The target is a transcription activator from Legionella.

Target sequence: MMPATPKLQTVNEFHIVGLSVRTDNANEFNPFTAKLPALWQQLHQQAWVKPTHAGIYGVYSDYESDVNGAYTVTAGVALSDNPSPDPSLAMITVPQGSYLVFTSQGMMPQAIIHAWQSVWAYFAANPGHRRTYRVDFEHYSGPLECAVYIGIHDA

Starting minibinder sequence: HKMTLKEQAEEVKKMIEELEKEMEEELEEAGDDEEEVWDINSYYITRLTALMQRLFRLEEEIKAQQ

Predicted structure:
């Protein structure tokens, strides 16, 4: 079955506060070197994080090149939802721009995994679309709703 | 003996299937415990996504050989 067509959306600039780690896909494939599981577990332990609060973000940034290079992941909440953050927290800017939005509904973790599968299938089928590799992000807007936003160049 | 692309893809499929089974059992045992469900999701989302991305790439390489 073909995945749903993503929606083209302009996103205004906003900021995420949370926890960050630098990694790459080779590290994440190997459970002994993977850093992302611990990042998300540490986010869960933060007093300012609740599952039903304004939503959770996972922001991919500072790409060395493309998916094959190193990148930074920041897991957190929008600054508007935590306006007086602990100054030790990381902050990352999601830039204003054009994004393809891949929404998914259902139980986690299947919903977010299905969103990523839609991303891979879409760009494999549509090589003319050009990812910026500046910022991409996951948005968990509720326990049964999520989306993956992929930054693209304007047409 | 070096594994072929098809053998690598089958190995990754088995890993995904086993991990999905483990995840499902853990989520069922966690029930409505939000803290435990979060920890389970944190582990399994990242692991499964990495494996599924690898499988997708292997299948694209296999297609390219045809």
């Amino acid at each position: 079955m073909m995945p749903a067509t993503p929606k083209l959306q302009t996103v205004n600039e906003f900021h995420i506060v949370g926890l960050s780690v630098r990694t790459d896909n080779a590290n994440e494939f190997n459970p002994f070197t993977a850093k992302l599981p611990a990042l998300w577990q540490q986010l869960h332990q933060q007093a300012w994080v609740k599952p039903t609060h304004a939503g959770i973000y996972g922001v991919y940034s500072d790409y060395e090149s493309d998916v094959n290079g190193a990148y930074t992941v920041t897991a957190g909440v929008a600054l508007s939802d935590n306006p007086s953050p602990d100054p030790s927290l990381a902050m990352i800017t999601v830039p204003q721009g054009s994004y393809l939005v891949f929404t998914s509904q259902g139980m986690m973790p299947q919903a977010i995994i299905h969103a990523w599968q839609s991303v891979w299938a879409y760009f494999a089928a549509n090589p003319g679309h050009r990812r910026t590799y500046r910022v991409d992000f996951e948005h968990y807007s509720g326990p049964l709703e999520c989306a993956v936003y992929i930054g693209i160049h304007d047409a | 003996h070096k594994m072929t692309l098809k053998e690598q893809a089958e190995e990754v499929k088995k890993m995904i299937e086993e991990l999905e089974k483990e995840m499902e059992e853990e989520l069922e045992e966690a029930g409505d415990d939000e803290e435990e469900v979060w920890d389970i999701n944190s582990y399994y989302i990242t692991r499964l996504t990495a494996l599924m991305q690898r499988l997708f790439r292997l299948e694209e390489e296999i297609k390219a050989q045809q």

All structures and outcomes here are computed predictions, not experimental measurements.

Should A to K at binder position 50 be considered a gain-of-binding substitution? Yes, the predicted gain is large. On the binder's second helix, A50 only grazes target E28. Lysine reaches further, hydrogen bonding to target N25 and Y71 and lying against E28 and F29, so it probably fills a polar site that alanine leaves vacant. This variant becomes the incumbent, the best design so far and the base for the next substitutions.

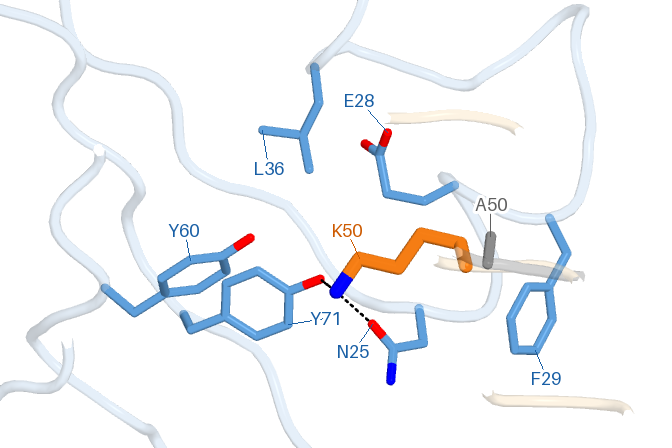
A to K at position 50 near target N25, E28, F29 and Y71, with the old side chain gray, the new one orange and target residues blue. Each close-up shows one of several predicted models, with close polar atoms joined by dashes; the discussion ignores those that don't recur across predictions.

Does D to Y at binder position 39 raise, lower or preserve predicted binding? It lowers it. D39 forms a backbone hydrogen bond with target Q41, whereas tyrosine merely rests against that residue, and binder K50 also loses touch with target E28. The bulky ring may disturb the close approach that the bond needs.

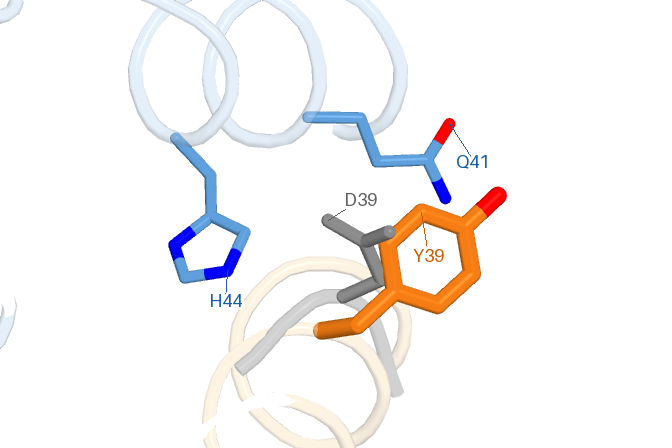
D to Y at position 39, with target Q41 and H44.

Is the variant with D to G at position 32 and N to L at position 41 worse at binding than the incumbent? No, it is predicted to be better, and it takes over. Loop position 32 has no lasting target contact either way. Binder N41 only brushes target M108 and P109, while leucine settles against M108. That hydrophobic pairing is a plausible cause, though neither substitution is tested alone.

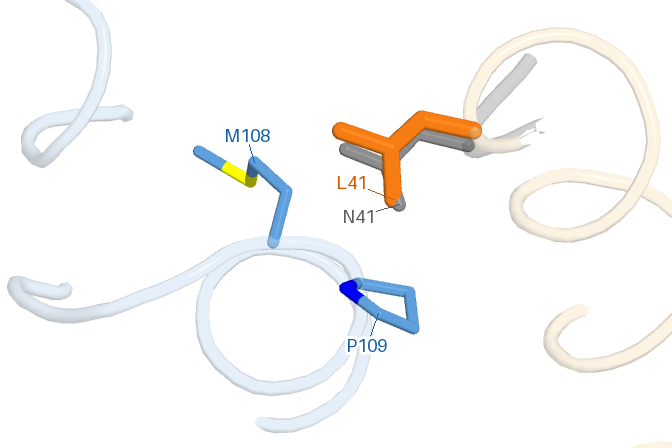
N to L at position 41, with target M108 and P109.

Should W to I at position 38, D to A at 39 and M to N at 52 be considered a gain-of-binding variant? Yes, it gains predicted binding and becomes the incumbent. Binder I38 keeps the contact with target H44 but gives up H53. Binder A39 retains the backbone bond to target Q41, though not aspartate's side-chain bond. Binder N52 stays against target I113 and W120, and its amide adds a hydrogen bond to Q117. The credit belongs to the set.

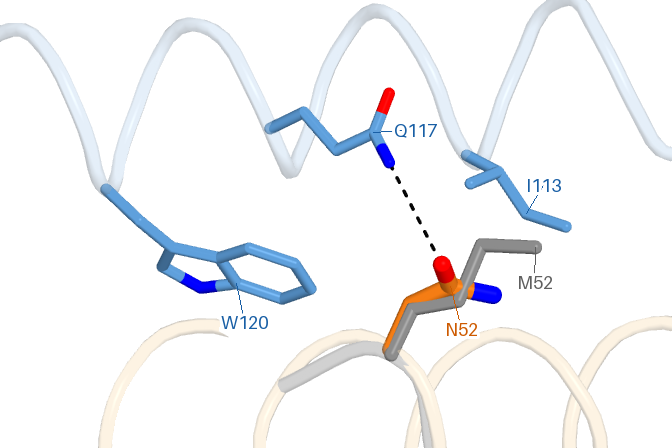
M to N at position 52, with target I113, Q117 and W120.

Do E to D at position 35, Y to F at 43 and Q to L at 53 raise, lower or preserve binding? They lower it sharply in the prediction. Position 35 has no stable contact before or after, and binder F43 keeps target P37 while adding Q41. Binder Q53 hydrogen bonds to target N25 and lies on W120; leucine cannot form that bond and shifts toward W116 and Q117. The binder's A39 bond and L41 contact also vanish, suggesting a wider disturbance.

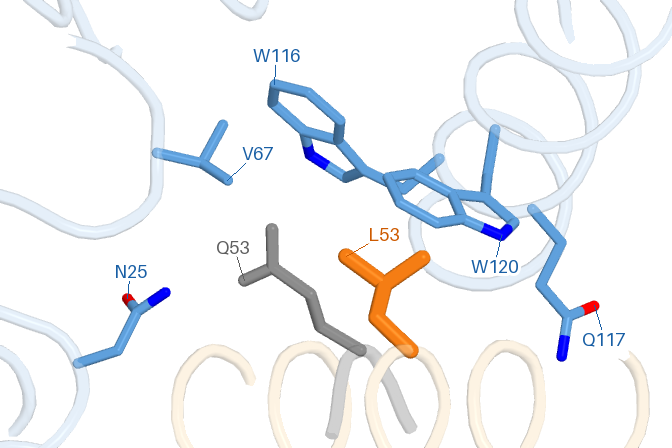
Q to L at position 53, with target N25, W116, Q117 and W120.

Is the variant with L to I at position 41, T to A at 46 and Q to L at 53 worse at binding than the incumbent? No, they are comparable in the model, so the incumbent stays. Binder I41 still meets target M108, and A46 keeps target L36 while trading W40 for P37. Binder L53 loses the bond to target N25 but touches F29 and W120. New contacts, from binder S42 to target H44 and binder I45 to target Y140, may offset the losses.

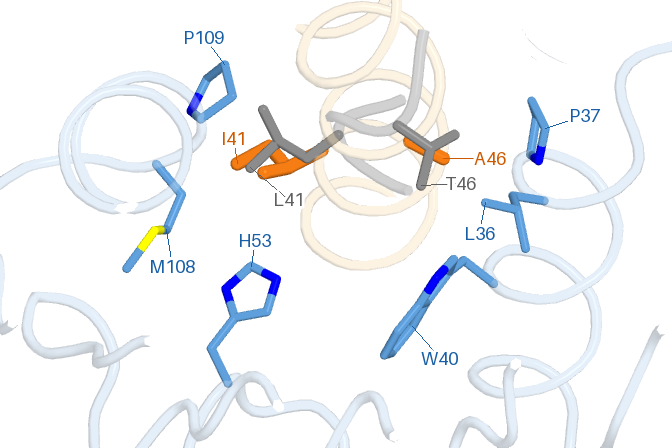
T to A at position 46 and L to I at 41, with target L36, P37, W40 and M108.

Should R to K at position 54 be considered a gain-of-binding substitution? No, its computed effect is neutral, and it is not kept. Both binder side chains lie against target F29, which suggests that either long, positively charged residue can cover this ring.

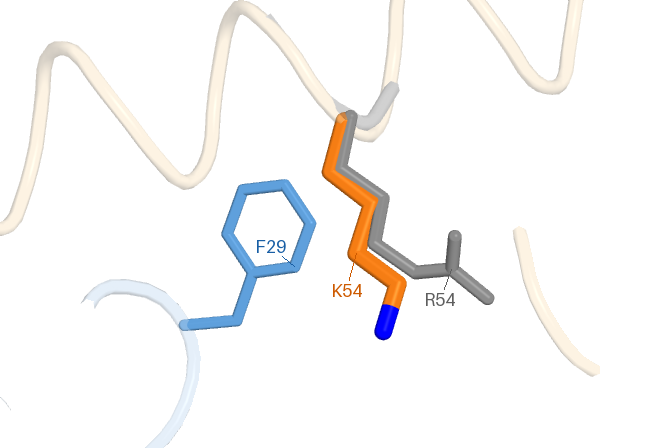
R to K at position 54, with target F29.

Do Y to F at position 43 and Q to L at 53 raise, lower or preserve binding? They lower predicted binding by a wide margin. Binder F43 again adds target Q41 to its P37 contact, and L53 gives up the bond to target N25 while touching Q117 and W120. Binder A39 loses its bond to target Q41, and L41 leaves target M108. A large drop evidently does not require the earlier substitution at position 35.

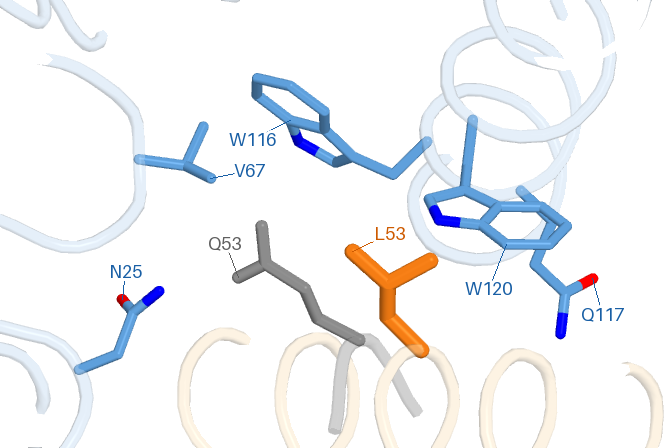
Q to L at position 53, with target N25, W116, Q117 and W120.

Is the variant with only Q to L at position 53 worse at binding than the incumbent? Yes, it is predicted to be worse. Leucine touches target F29 and W120 but forfeits the bond to N25, and binder I45 loses target I112. Glutamine's amide thus seems useful, although one earlier combination absorbs its loss. The drop is smaller than with F43 present, implying that binder Y43 matters too, for reasons its own contacts do not reveal.

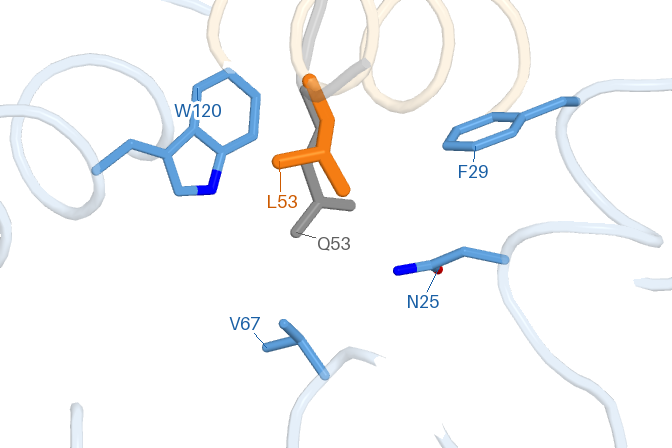
Q to L at position 53, with target N25, F29, V67 and W120.

Should E to N at position 24 with L to I at 41 be considered a gain-of-binding variant? No, it loses binding in the model. Position 24, on the binder's first helix, makes no persistent target contact with either residue, and I41 meets target M108 as leucine does. The contacts leave this loss unexplained.

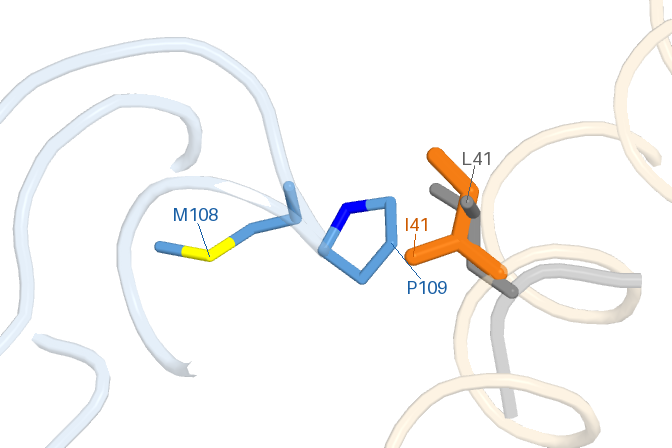
L to I at position 41, with target M108 and P109.

Do S to A at position 42 and R to K at 54 raise, lower or preserve binding? They are expected to preserve it, and the incumbent stands. Binder A42 sits against target W40 and Q41 just as serine does, and K54 still covers target F29. The serine hydroxyl appears dispensable.

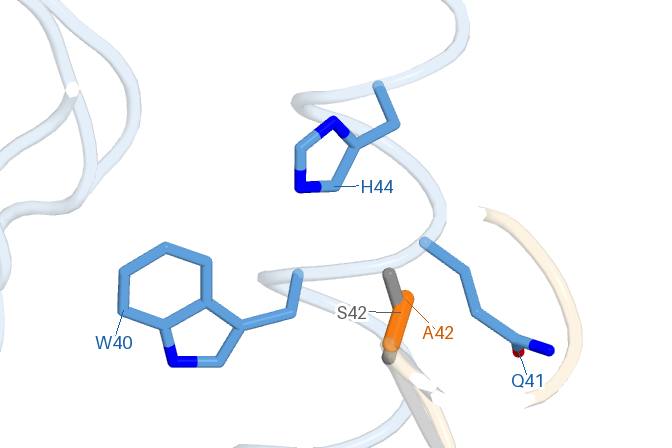
S to A at position 42, with target W40, Q41 and H44.

Is the variant with K to R at position 50 and F to I at 56 worse at binding than the incumbent? Yes, it is predicted to be far worse. In the incumbent, binder K50 bonds to target N25 and Y71, and F56 spreads across target W120, A121 and A124. The variant cannot be placed reliably on the target, so its contacts are unknown and neither substitution can be singled out.

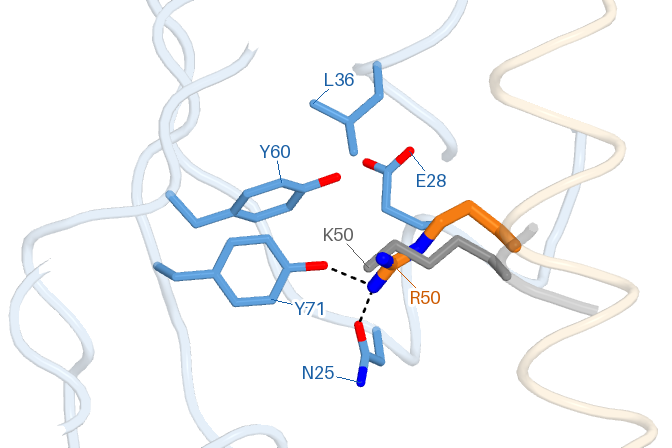
K to R at position 50, with target N25, E28, Y60 and Y71.

Should I to V at position 38 with L to I at 51 be considered a gain-of-binding variant? No, predicted binding is about level, so neither is adopted. The smaller binder V38 still reaches target H44. Binder I51 meets target F29 more fully than leucine does, and binder R47 gains a hydrogen bond to that residue's backbone, without a net benefit.

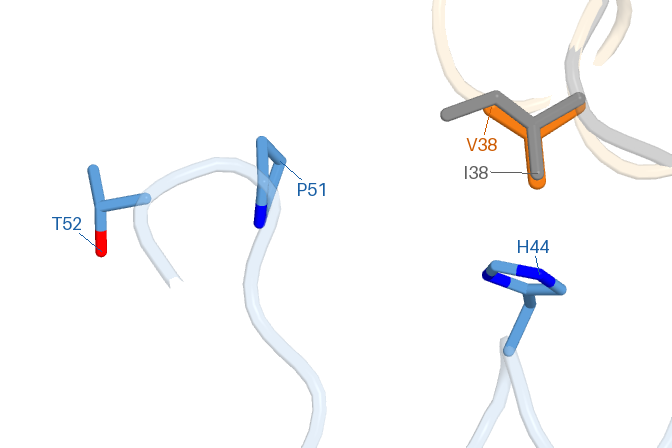
I to V at position 38, with target H44, P51 and T52.

Do E to D at position 35, I to F at 38 and I to G at 45 raise, lower or preserve binding? They lower it in the model. Position 35 remains out of steady contact, and binder F38 adds target I56 to H44. Binder I45 covers target M108, P109 and I112, whereas glycine scarcely reaches P109. Uncovering this hydrophobic patch, with a residue that also tends to destabilize helices, is the likeliest cost.

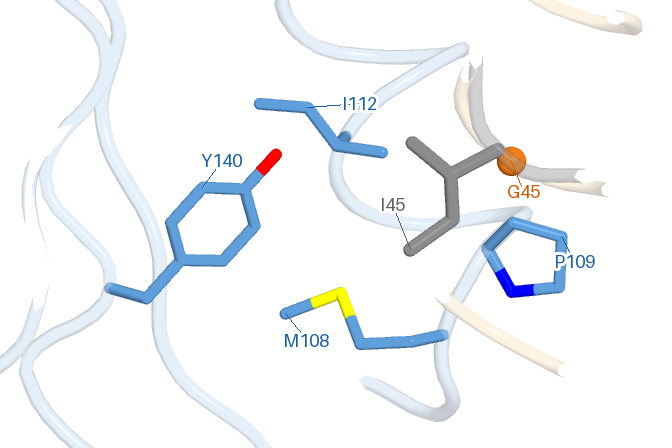
I to G at position 45, with target M108, P109, I112 and Y140.

Is the variant with F to M at position 56 worse at binding than the incumbent? Yes, the computed loss is large. Methionine keeps target W120 and picks up Q117 but abandons A121 and A124, while binder L41, I45 and N52 each lose a contact. A flat, rigid ring probably fits this surface better than a flexible chain and helps seat the whole helix.

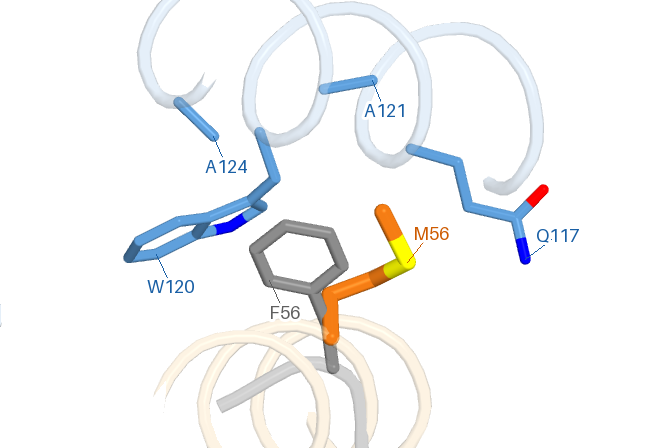
F to M at position 56, with target Q117, W120, A121 and A124.

Should S to M at position 42 with T to I at 46 be considered a gain-of-binding variant? No, it loses predicted binding. Binder M42 keeps target W40 but swaps Q41 for H44, and I46 adds target P37 to L36 and W40. Since alanine appears at each position in neutral variants, the larger pair may crowd this stretch despite the added contact.

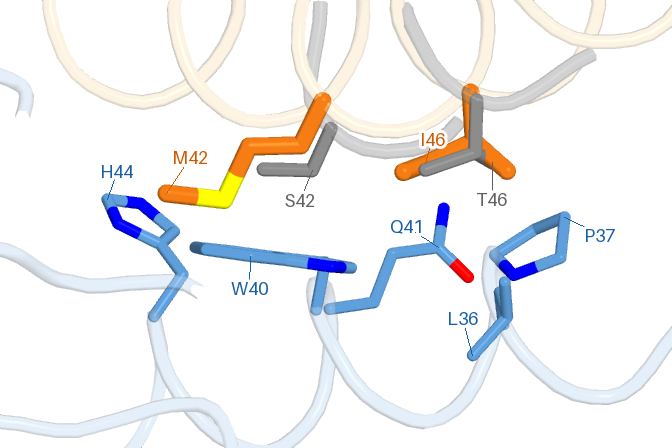
T to I at position 46 and S to M at 42, with target L36, P37, W40, Q41 and H44.

Do L to V at position 41 and R to Y at 47 raise, lower or preserve binding? They lower modelled binding steeply. Binder V41 keeps target M108 and adds P109. Binder R47 spans target P31 and P37, but tyrosine reaches only P31. Binder A39 and S42 also lose target Q41, so the helix may sit differently, though either substitution could be responsible.

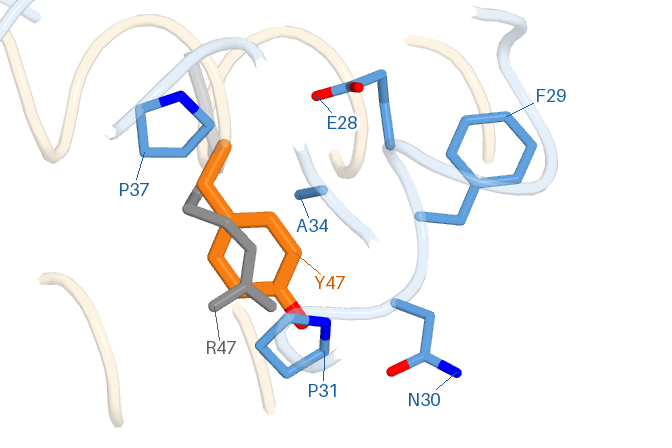
R to Y at position 47, with target F29, P31, A34 and P37.

Is the variant with M to L at position 23 worse at binding than the incumbent? No, they are predicted to be comparable, and methionine stays. Both side chains reach from the binder's first helix to target P109, which seems to accept either hydrophobic partner.

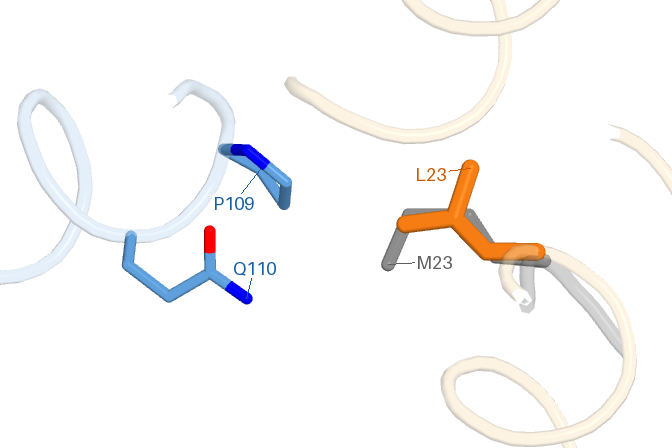
M to L at position 23, with target P109 and Q110.

The best design overall is therefore the standing incumbent, predicted to bind far better than the start. It carries D to G at position 32, W to I at 38, D to A at 39, N to L at 41, A to K at 50 and M to N at 52.

Final sequence: HKMTLKEQAEEVKKMIEELEKEMEEELEEAGGDEEEVIAILSYYITRLTKLNQRLFRLEEEIKAQQ

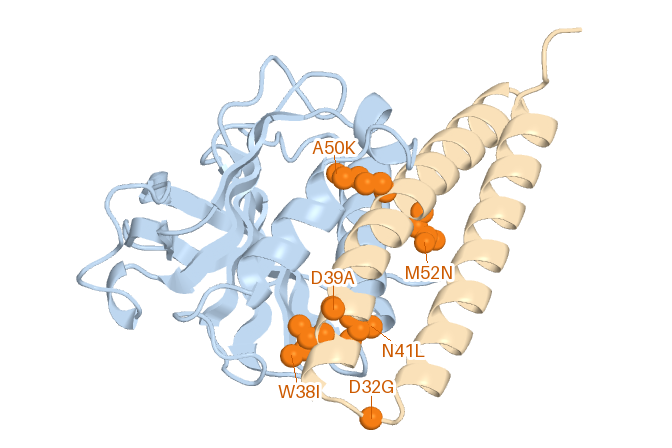
The final complex, with the target pale blue, the binder pale orange and side chains that differ from the start as orange spheres.

For this target, the predictions favor a helix that combines precise polar contacts with hydrophobic cover. The clearest preferences are lysine at binder position 50, bonding to target N25 and Y71, phenylalanine at 56, across target W120, A121 and A124, and glutamine at 53, also bonding to target N25. Evidence from combined substitutions supports binder L41 and I45 on the patch around target M108, N52 beside target Q117, Y43 and R47 near target P37, and small residues at 39, 42 and 46. Positions 23, 38, 51 and 54 tolerate the conservative replacements tried.

The predictions argue against tyrosine at binder position 39, methionine at 56 and leucine at 53, especially alongside phenylalanine at 43. Less certainly, they discourage glycine at 45, tyrosine at 47 and enlarging 42 and 46 together.